The starting design was a helical minibinder of 86 residues, modelled with its first and third helices lying against a helical face of the target, a Protein NO VEIN C-terminal domain-containing protein from Eubacteriales. Every structure and every effect on binding described here was inferred by computation, and none was measured.

Target sequence: MINENQVVDYVCKYLEDNNYTVDEHRNTNEKGYDIVAFNENGKKLIIEAKGGTSSKPGTNRYGKDFNQKQVKTHVSVAIYAVGKVINFDPDCEVGIALPENDEHVRAMKKIQKVIDLLAIKVYWVSSNGEVTVE

Starting binder sequence: NEEEEEEKIIDELEKMAFKALENVDIEAIEKAMKLILTALESAKSPKFRKELRKLYKQAKDLLEVLKIAEKIREKRKAKKKKKKKQ

Folding the sequences together gives this model.
């Protein structure tokens, strides 16, 4: 099981390997967005990431897998976050990065209509750090 | 008990919001927002009120996303009809 910080790290490495420049100041003027990157042409990509386990030390959930209700909440928050980007900067590309597990896959499949309409890229991160993009 | 009923209410409202997202259903999310406001009228627990206000904000944000999605859907339909007539 990987947490949000691990998801971010793996996706940033993937982006750098694919000719993106990743902004190391992740909380610049786009508060709450986990990854800001630019492709070879300077086109901006903003990705919201969620983990499969809590990354906040000292919580009851630290290191524990999220249940299905929590996963649905995470997906909804992520959709809202990237929707705000689209509304503010319609030329910006947007993505959501998630651990590739059954709970997140099921939740994202349920909202596929919105994902398609908003042209959201989904970055699936396996437990060994492999990233696939849909 | 009271806390269990309050948690149940939050759960049902969250389910309504996610279902609206699944279906790109603006009316459903607006209904959920109205139900949250109705719950706030009688809610006395500060924790419950805080959760309801948080849920209302989330539902309002999702409404804006669904409006954007609907605009894109309508533009695609209009563009497609224009091409067929040419």
């Amino acid at each position: 099981m990987i947490n949000e910080n691990q998801v971010v790290d793996y996706v940033c490495k993937y982006l750098e390997d694919n000719n993106y420049t990743v902004d190391e100041h992740r909380n610049t003027n786009e508060k709450g967005y986990d990854i800001v990157a630019f492709n070879e042409n300077g086109k901006k990509l903003i990705i919201e990431a969620k983990g499969g386990t809590s990354s906040k030390p000292g919580t009851n959930r630290y290191g524990k897998d999220f249940n299905q209700k929590q996963v649905k909440t995470h997906v909804s928050v992520a959709i809202y976050a990237v929707g705000k980007v689209i509304n503010f900067d319609p030329d910006c590309e947007v993505g959501i990065a998630l651990p590739e597990n059954d709970e997140h896959v099921r939740a994202m499949k349920k909202i596929q209509k919105v994902i398609d309409l908003l042209a959201i890229k989904v970055y699936w991160v396996s437990s060994n750090g492999e990233v696939t993009v849909e | 008990n009271e806390e269990e009923e309050e948690e149940k209410i939050i759960d049902e409202l969250e389910k309504m919001a996610f279902k609206a997202l699944e279906n790109v259903d603006i009316e459903a999310i607006e209904k959920a927002m109205k139900l949250i406001l109705t719950a706030l009228e009688s809610a006395k627990s500060p924790k419950f009120r805080k959760e309801l206000r948080k849920l209302y904000k989330q539902a309002k944000d999702l409404l804006e996303v669904l409006k954007i999605a609907e605009k894109i859907r309508e533009k695609r339909k209009a563009k497609k009809k224009k091409k067929k007539k040419q």

On the binder's first helix, D11 and E14 formed salt bridges with target K69, while F18, L21 and E22 lay against a patch made of target K72, K110, I111 and V114. Binder V24, in the following loop, met target K113 and L117. The third helix, from D61 to R76, ran across target S76, I79, Y80, N87, L117 and L118. Each mutant was built on the best design so far, here called the working design, and compared with it. All substitutions refer to the binder.

When E22L/L62M was introduced, predicted binding was greatly weakened. Binder E22 had rested against target K110, and L62 against target S76, but the mutant could not be placed on the target with any confidence. With no reliable contacts to inspect, neither substitution could be singled out, and both were dropped.

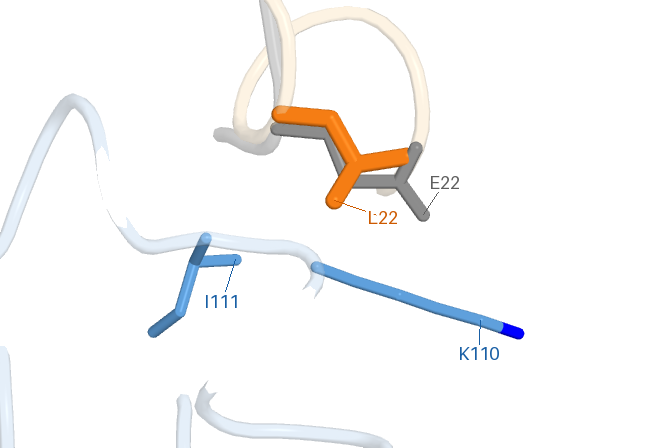
Binder substitution E22L near target K110 and I111, with the old side chain in gray, the new one in orange and target residues in blue. Throughout, dashed lines are the polar contacts of just the one model drawn; some don't hold up in repeat predictions, and the text doesn't count them.

On the prediction, E30K/K79E made binding essentially no different. These charge reversals, in the binder's second and third helices, involved positions that made no lasting contact with the target before or after. The working design stayed as it was.

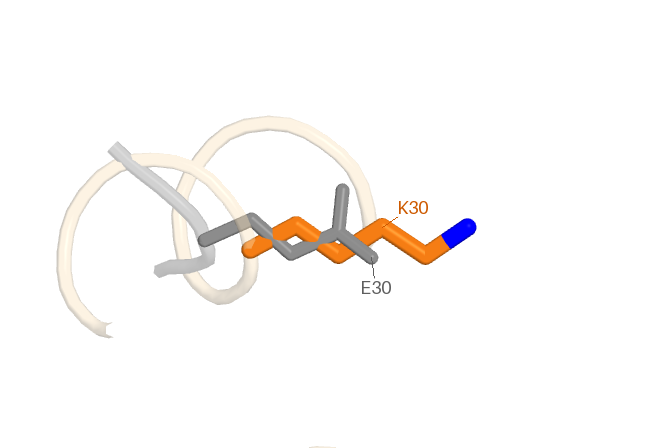
Binder substitution E30K, with no target residue near enough to be drawn.

Carrying L62W/I68N, the design was probably a weaker binder, and the pair was set aside. The tryptophan still met target S76, but the polar N68 only grazed target N87, where isoleucine had fitted closely. The third helix gained contacts with target G83 and I86, while binder E14, F18 and V24 lost theirs with target K69, K110 and L117, respectively. Either substitution could have caused this shift.

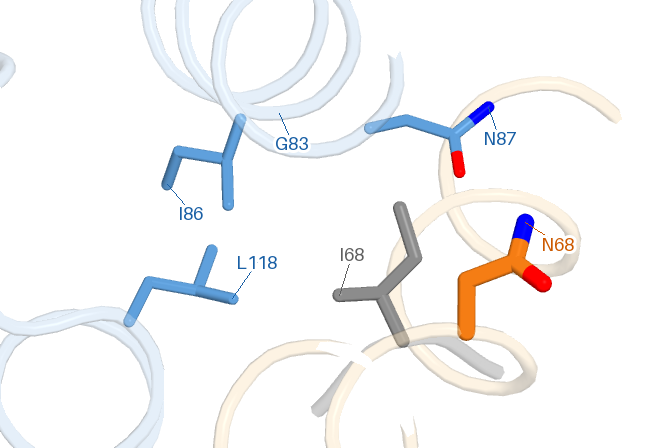
Binder substitution I68N beside target G83, I86, N87 and L118.

With K15D/D61G introduced, predicted binding improved, and this mutant became the working design. Binder K15 had made no stable contact, whereas D15 formed a salt bridge with target K72. Glycine at 61 gave up most of the aspartate's contact with target Y80, which binder V65 also left, while F18 gained target A107. Replacing a positive charge with a negative one beside a lysine was a plausible source of the gain, though removing D61 may also have helped.

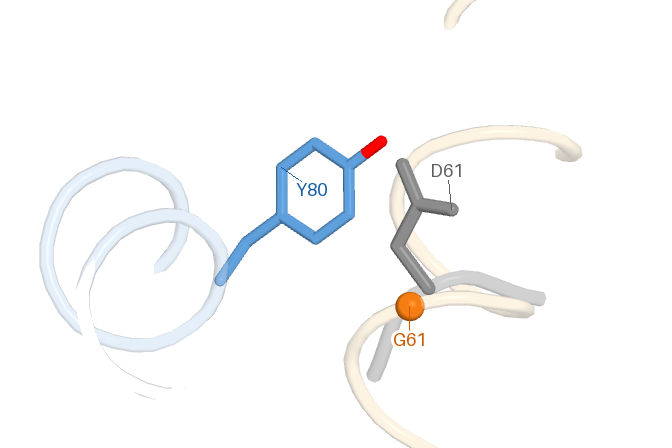
Binder substitution D61G beside target Y80.

The computation suggested that E22D would make binding much weaker, and it was not kept. Aspartate retained both the charge and the contact with target K110, so the contacts did not explain the loss. Its shorter side chain and poorer helix-forming tendency were possible causes.

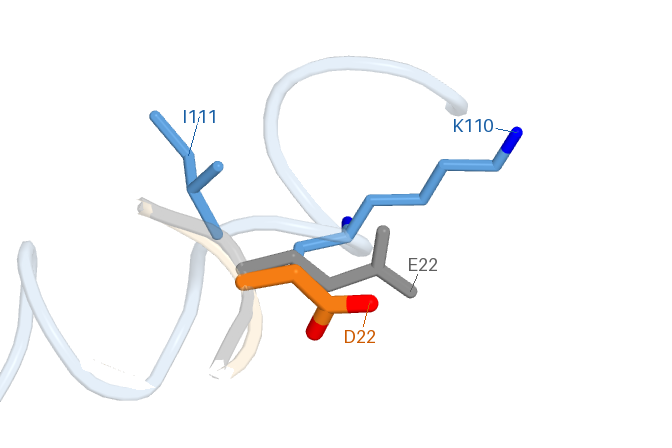
Binder substitution E22D beside target K110 and I111.

Carrying F18P, the design was probably a far weaker binder, and it was discarded. The phenylalanine ring had sat among target K72, V75, A107, K110 and I111, and proline reached only K72. Proline also lacks the backbone NH needed for helical hydrogen bonding, so it may have distorted the first helix as well as vacating the pocket.

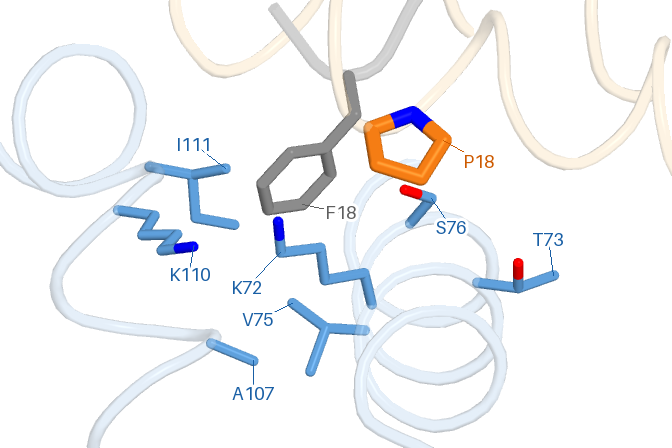
Binder substitution F18P amid target K72, V75, A107, K110 and I111.

When D11E/F18L was introduced, modelled binding weakened, so the working design stood. E11 lost the salt bridge that D11 had made with target K69, and L18 touched only target K72. Hydrophobicity alone seemed insufficient to fill the pocket, although the two losses could not be weighed separately.

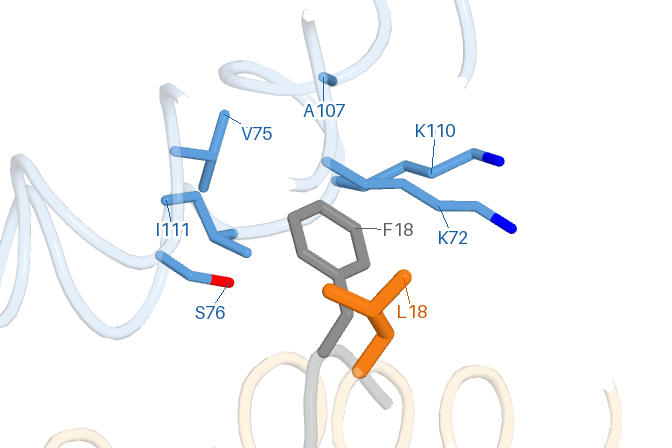
Binder substitution F18L amid target K72, V75, A107, K110 and I111.

By prediction, E22Q left binding about the same, and it was not adopted. Glutamine lay against target K110 just as glutamate had. Since the neutral residue of matching length was tolerated and the shorter, charged aspartate was not, shape appeared to matter more than charge.

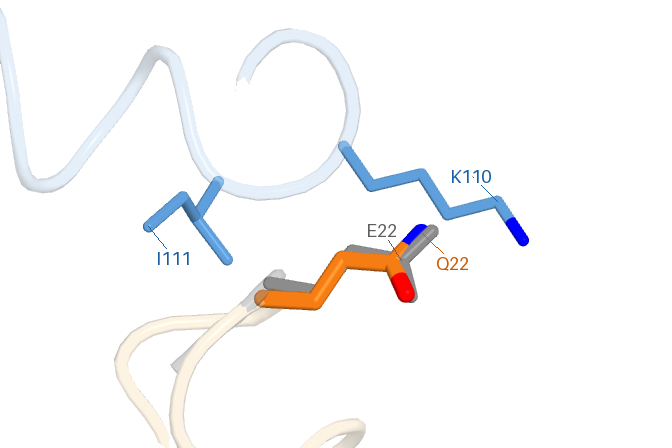
Binder substitution E22Q beside target K110 and I111.

With K57W, the design was probably neither a stronger nor a weaker binder, and the lysine stayed. From the third helix, K57 had only brushed target Y80, and tryptophan found no consistent partner. A hydrogen bond appeared between binder E14 and target T73, without evident benefit.

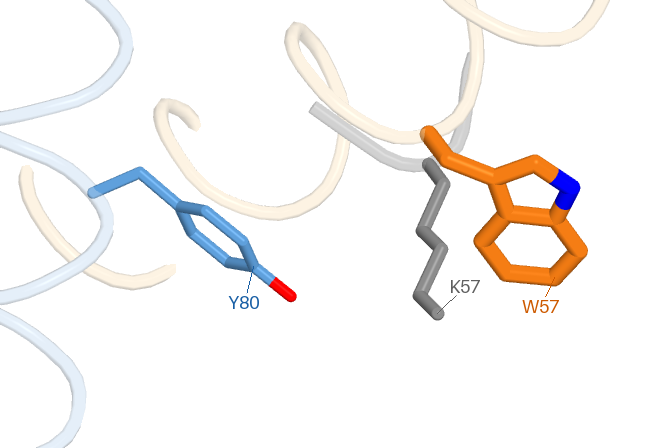
Binder substitution K57W near target Y80.

Introducing F18Q weakened predicted binding, and it was rejected. Glutamine merely skimmed target K72, S76 and I111, and binder L21 lost its contact with target I79. A flexible, polar side chain was presumably a poor replacement for a broad ring in this largely nonpolar pocket.

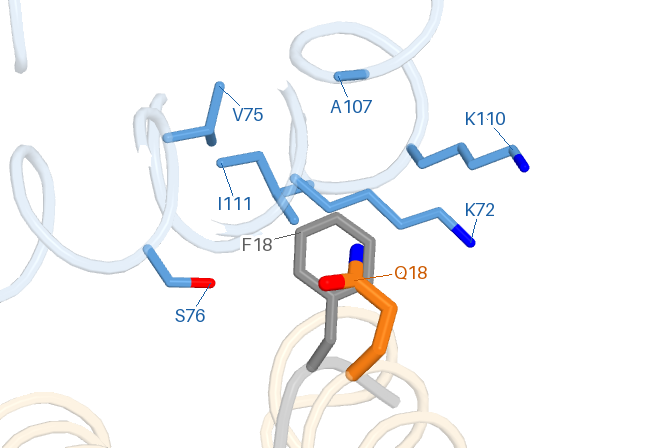
Binder substitution F18Q amid target K72, V75, S76 and I111.

In the model, F18D/E22F made binding far weaker, and the pair went no further. D18 hydrogen-bonded to target S76, while F22, a helical turn along, took over the pocket between target K72, V75, A107, K110 and I111. Binder V24 traded target K113 and L117 for V114. Filling the pocket from another position was therefore not enough in this mutant, perhaps because the helix had to shift.

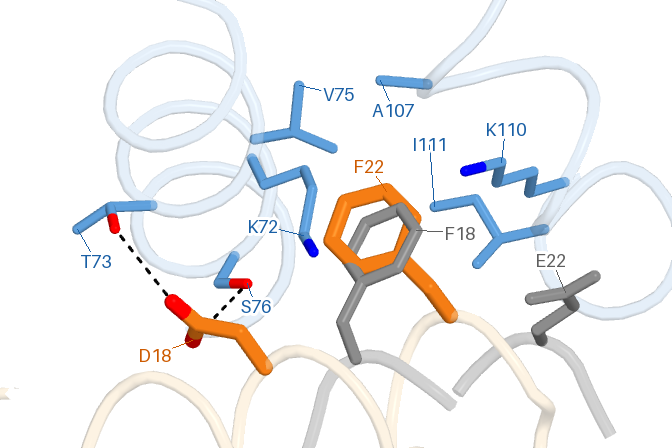
Binder substitutions F18D/E22F amid target K72, V75, S76, A107, K110 and I111.

Carrying F18Y, the design probably bound about as well as before, and phenylalanine was retained. Tyrosine preserved the ring's contacts and added a hydrogen bond to the backbone of target A107, while binder V24 lost target L117. The result supported the idea that a large aromatic ring was what this pocket favored.

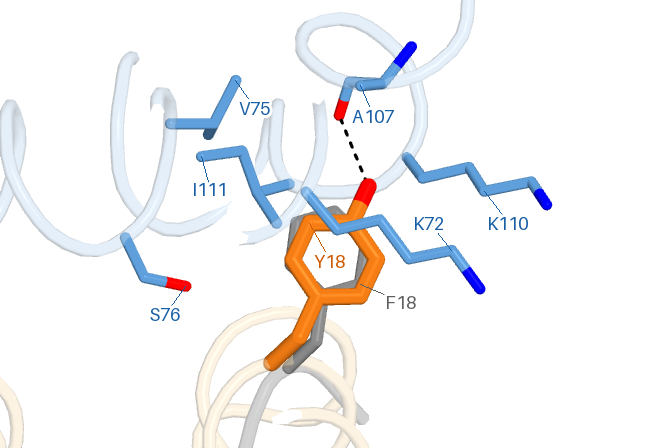
Binder substitution F18Y amid target K72, V75, A107, K110 and I111.

When L21I/V65G was introduced, computed binding fell sharply, and neither substitution was kept. I21 held on to target I111 and V114 but lost I79. Binder V65 had sat against target I79 and G83, whereas glycine made only faint contact with G83 and L118. Other binder contacts with target L117 and L118 also disappeared. Uncovering I79 from both helices, or loosening the third helix with glycine, could have been responsible.

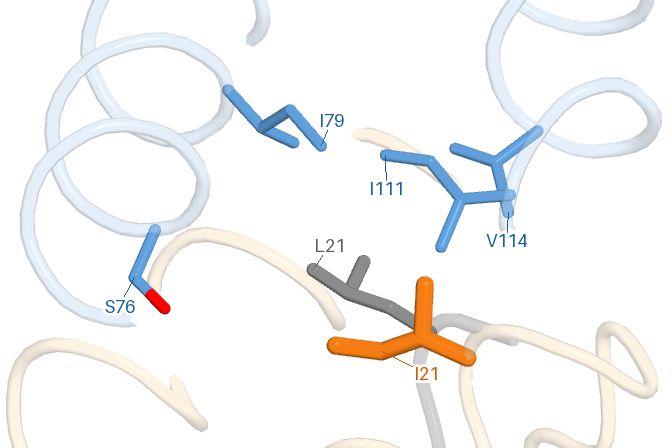
Binder substitution L21I beside target S76, I79, I111 and V114.

The prediction was that V65F would make binding much weaker, so valine remained. The ring kept target I79 and G83 and reached further to V114, L118 and I120. However, binder V24 lost target K113 and L117, and binder I68 lost target L118. The extra bulk may have pried its neighbors away, a reminder that more contact at one residue need not mean a better overall fit.

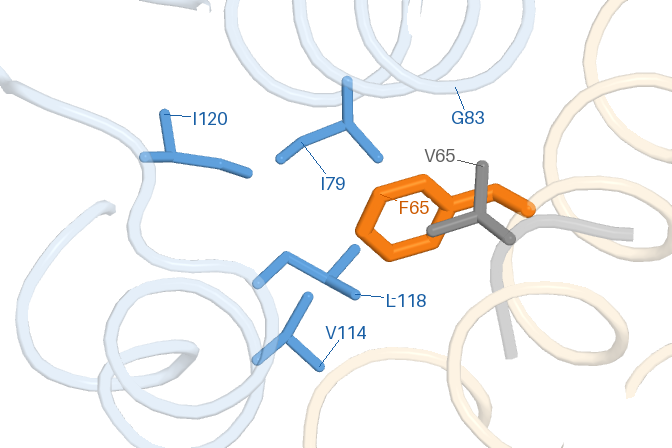
Binder substitution V65F amid target I79, G83, V114, L118 and I120.

With F18H/E22Y, the design was probably a weaker binder, and it was passed over. H18 touched target K72 and hydrogen-bonded to S76, but left the rest of the pocket. Y22 met target K110 and I111. The smaller, more polar ring at 18 may have been the problem, although it was not tried alone.

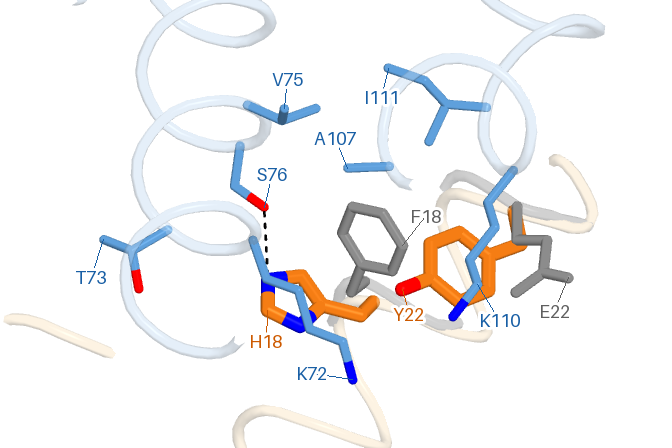
Binder substitutions F18H/E22Y amid target K72, S76, K110 and I111.

Once E14L/I68L was introduced, predicted binding improved, and the mutant became the working design. Binder E14 had by then been only loosely touching target K69 and T73, whereas leucine settled against K69 and K72, whose long hydrocarbon stems can support nonpolar contact. L68 met target I86 and L118, as isoleucine had. Binder V65 regained target Y80, while F18 lost target K110 and L21 lost target I79. The contacts pointed toward position 14, but leucine's better helix-forming tendency at 68 could also have contributed.

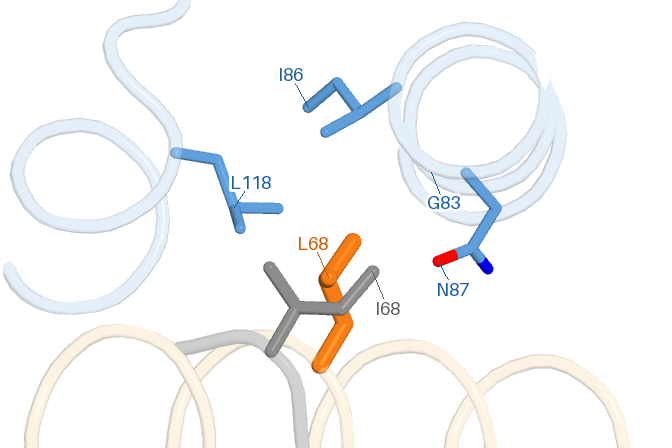
Binder substitution I68L beside target G83, I86, N87 and L118.

On the prediction, E64F made binding stronger, and it was carried into the working design. In the third helix, glutamate had scarcely reached target Y80, while phenylalanine spread across Y80, G83, K84 and N87. Because glycine has no side chain, target G83 probably left room for a ring to lie between its larger neighbors. The gain came despite the loss of the salt bridge from binder D11 to target K69.

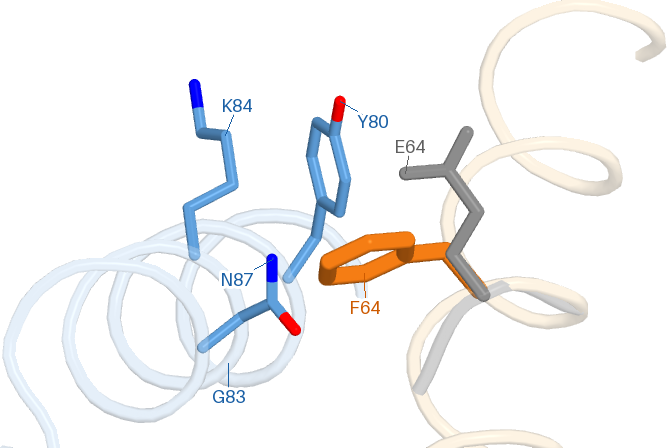
Binder substitution E64F beside target Y80, G83, K84 and N87.

Carrying E22I/F64S, the design was probably a weaker binder, and it was abandoned. I22 still lay against target K110, but S64 kept only a marginal contact with target Y80. Losing the ring fitted the previous result, though the branched isoleucine may have added a cost.

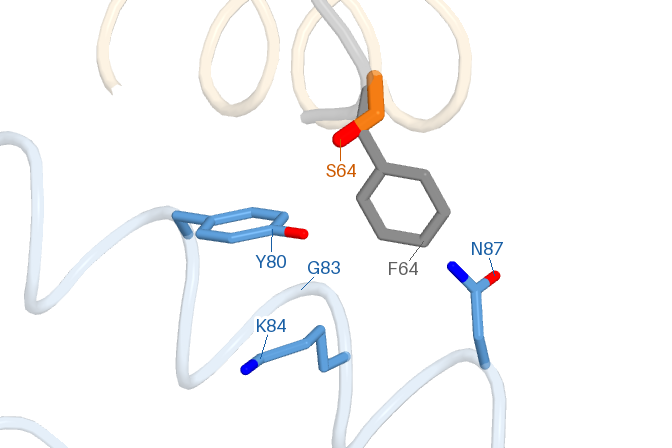
Binder substitution F64S beside target Y80, G83, K84 and N87.

When E22Q was introduced into this later working design, predicted binding was essentially unchanged. Glutamine again maintained the contact with target K110, suggesting that the charge was still dispensable. The working design kept its glutamate.

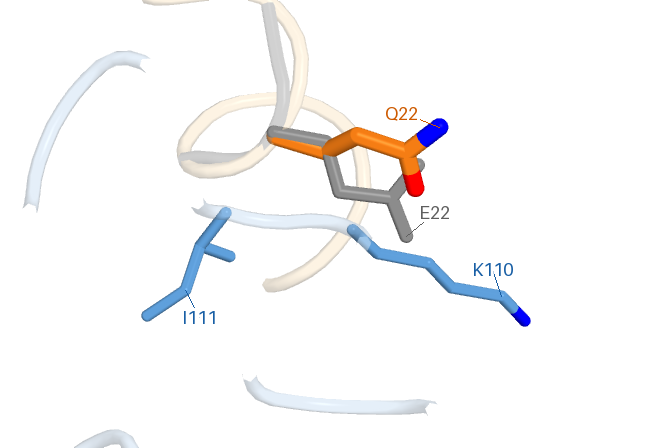
Binder substitution E22Q next to target K110 and I111.

The best design overall carried E14L/K15D/D61G/E64F/I68L. It was predicted to bind far better than the starting design, with a confidently modelled interface.

Final binder sequence: NEEEEEEKIIDELLDMAFKALENVDIEAIEKAMKLILTALESAKSPKFRKELRKLYKQAKGLLFVLKLAEKIREKRKAKKKKKKKQ

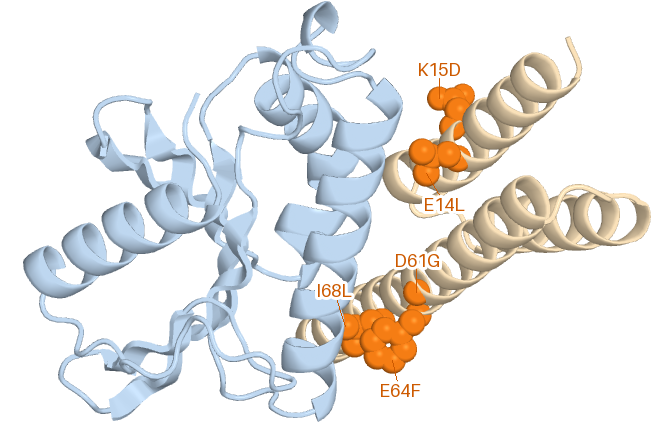
The final complex, with the target in pale blue, the binder in pale orange and the side chains that differ from the start as orange spheres.

For this target, the predictions favored large aromatic rings at two binder positions: phenylalanine or tyrosine at 18, in the pocket lined by target K72, V75 and I111, and phenylalanine at 64, over target Y80, G83, K84 and N87. Between them, they favored moderately sized nonpolar residues, with L21 on target I111 and V114, V65 on target I79 and Y80, and L68 on target I86 and L118. Binder V24, A69, R73 and R76 surrounded target L117, though none was varied. Near target K69 and K72, leucine at binder 14 and aspartate at 15 were favored, each only as part of a pair, and glutamate or glutamine at 22 suited target K110. The predictions argued against proline or smaller or more polar replacements at 18, aspartate at 22 and a bulky ring at 65. Glycine at 65, asparagine at 68 and serine at 64 also deserved caution, although each was tried only alongside another substitution.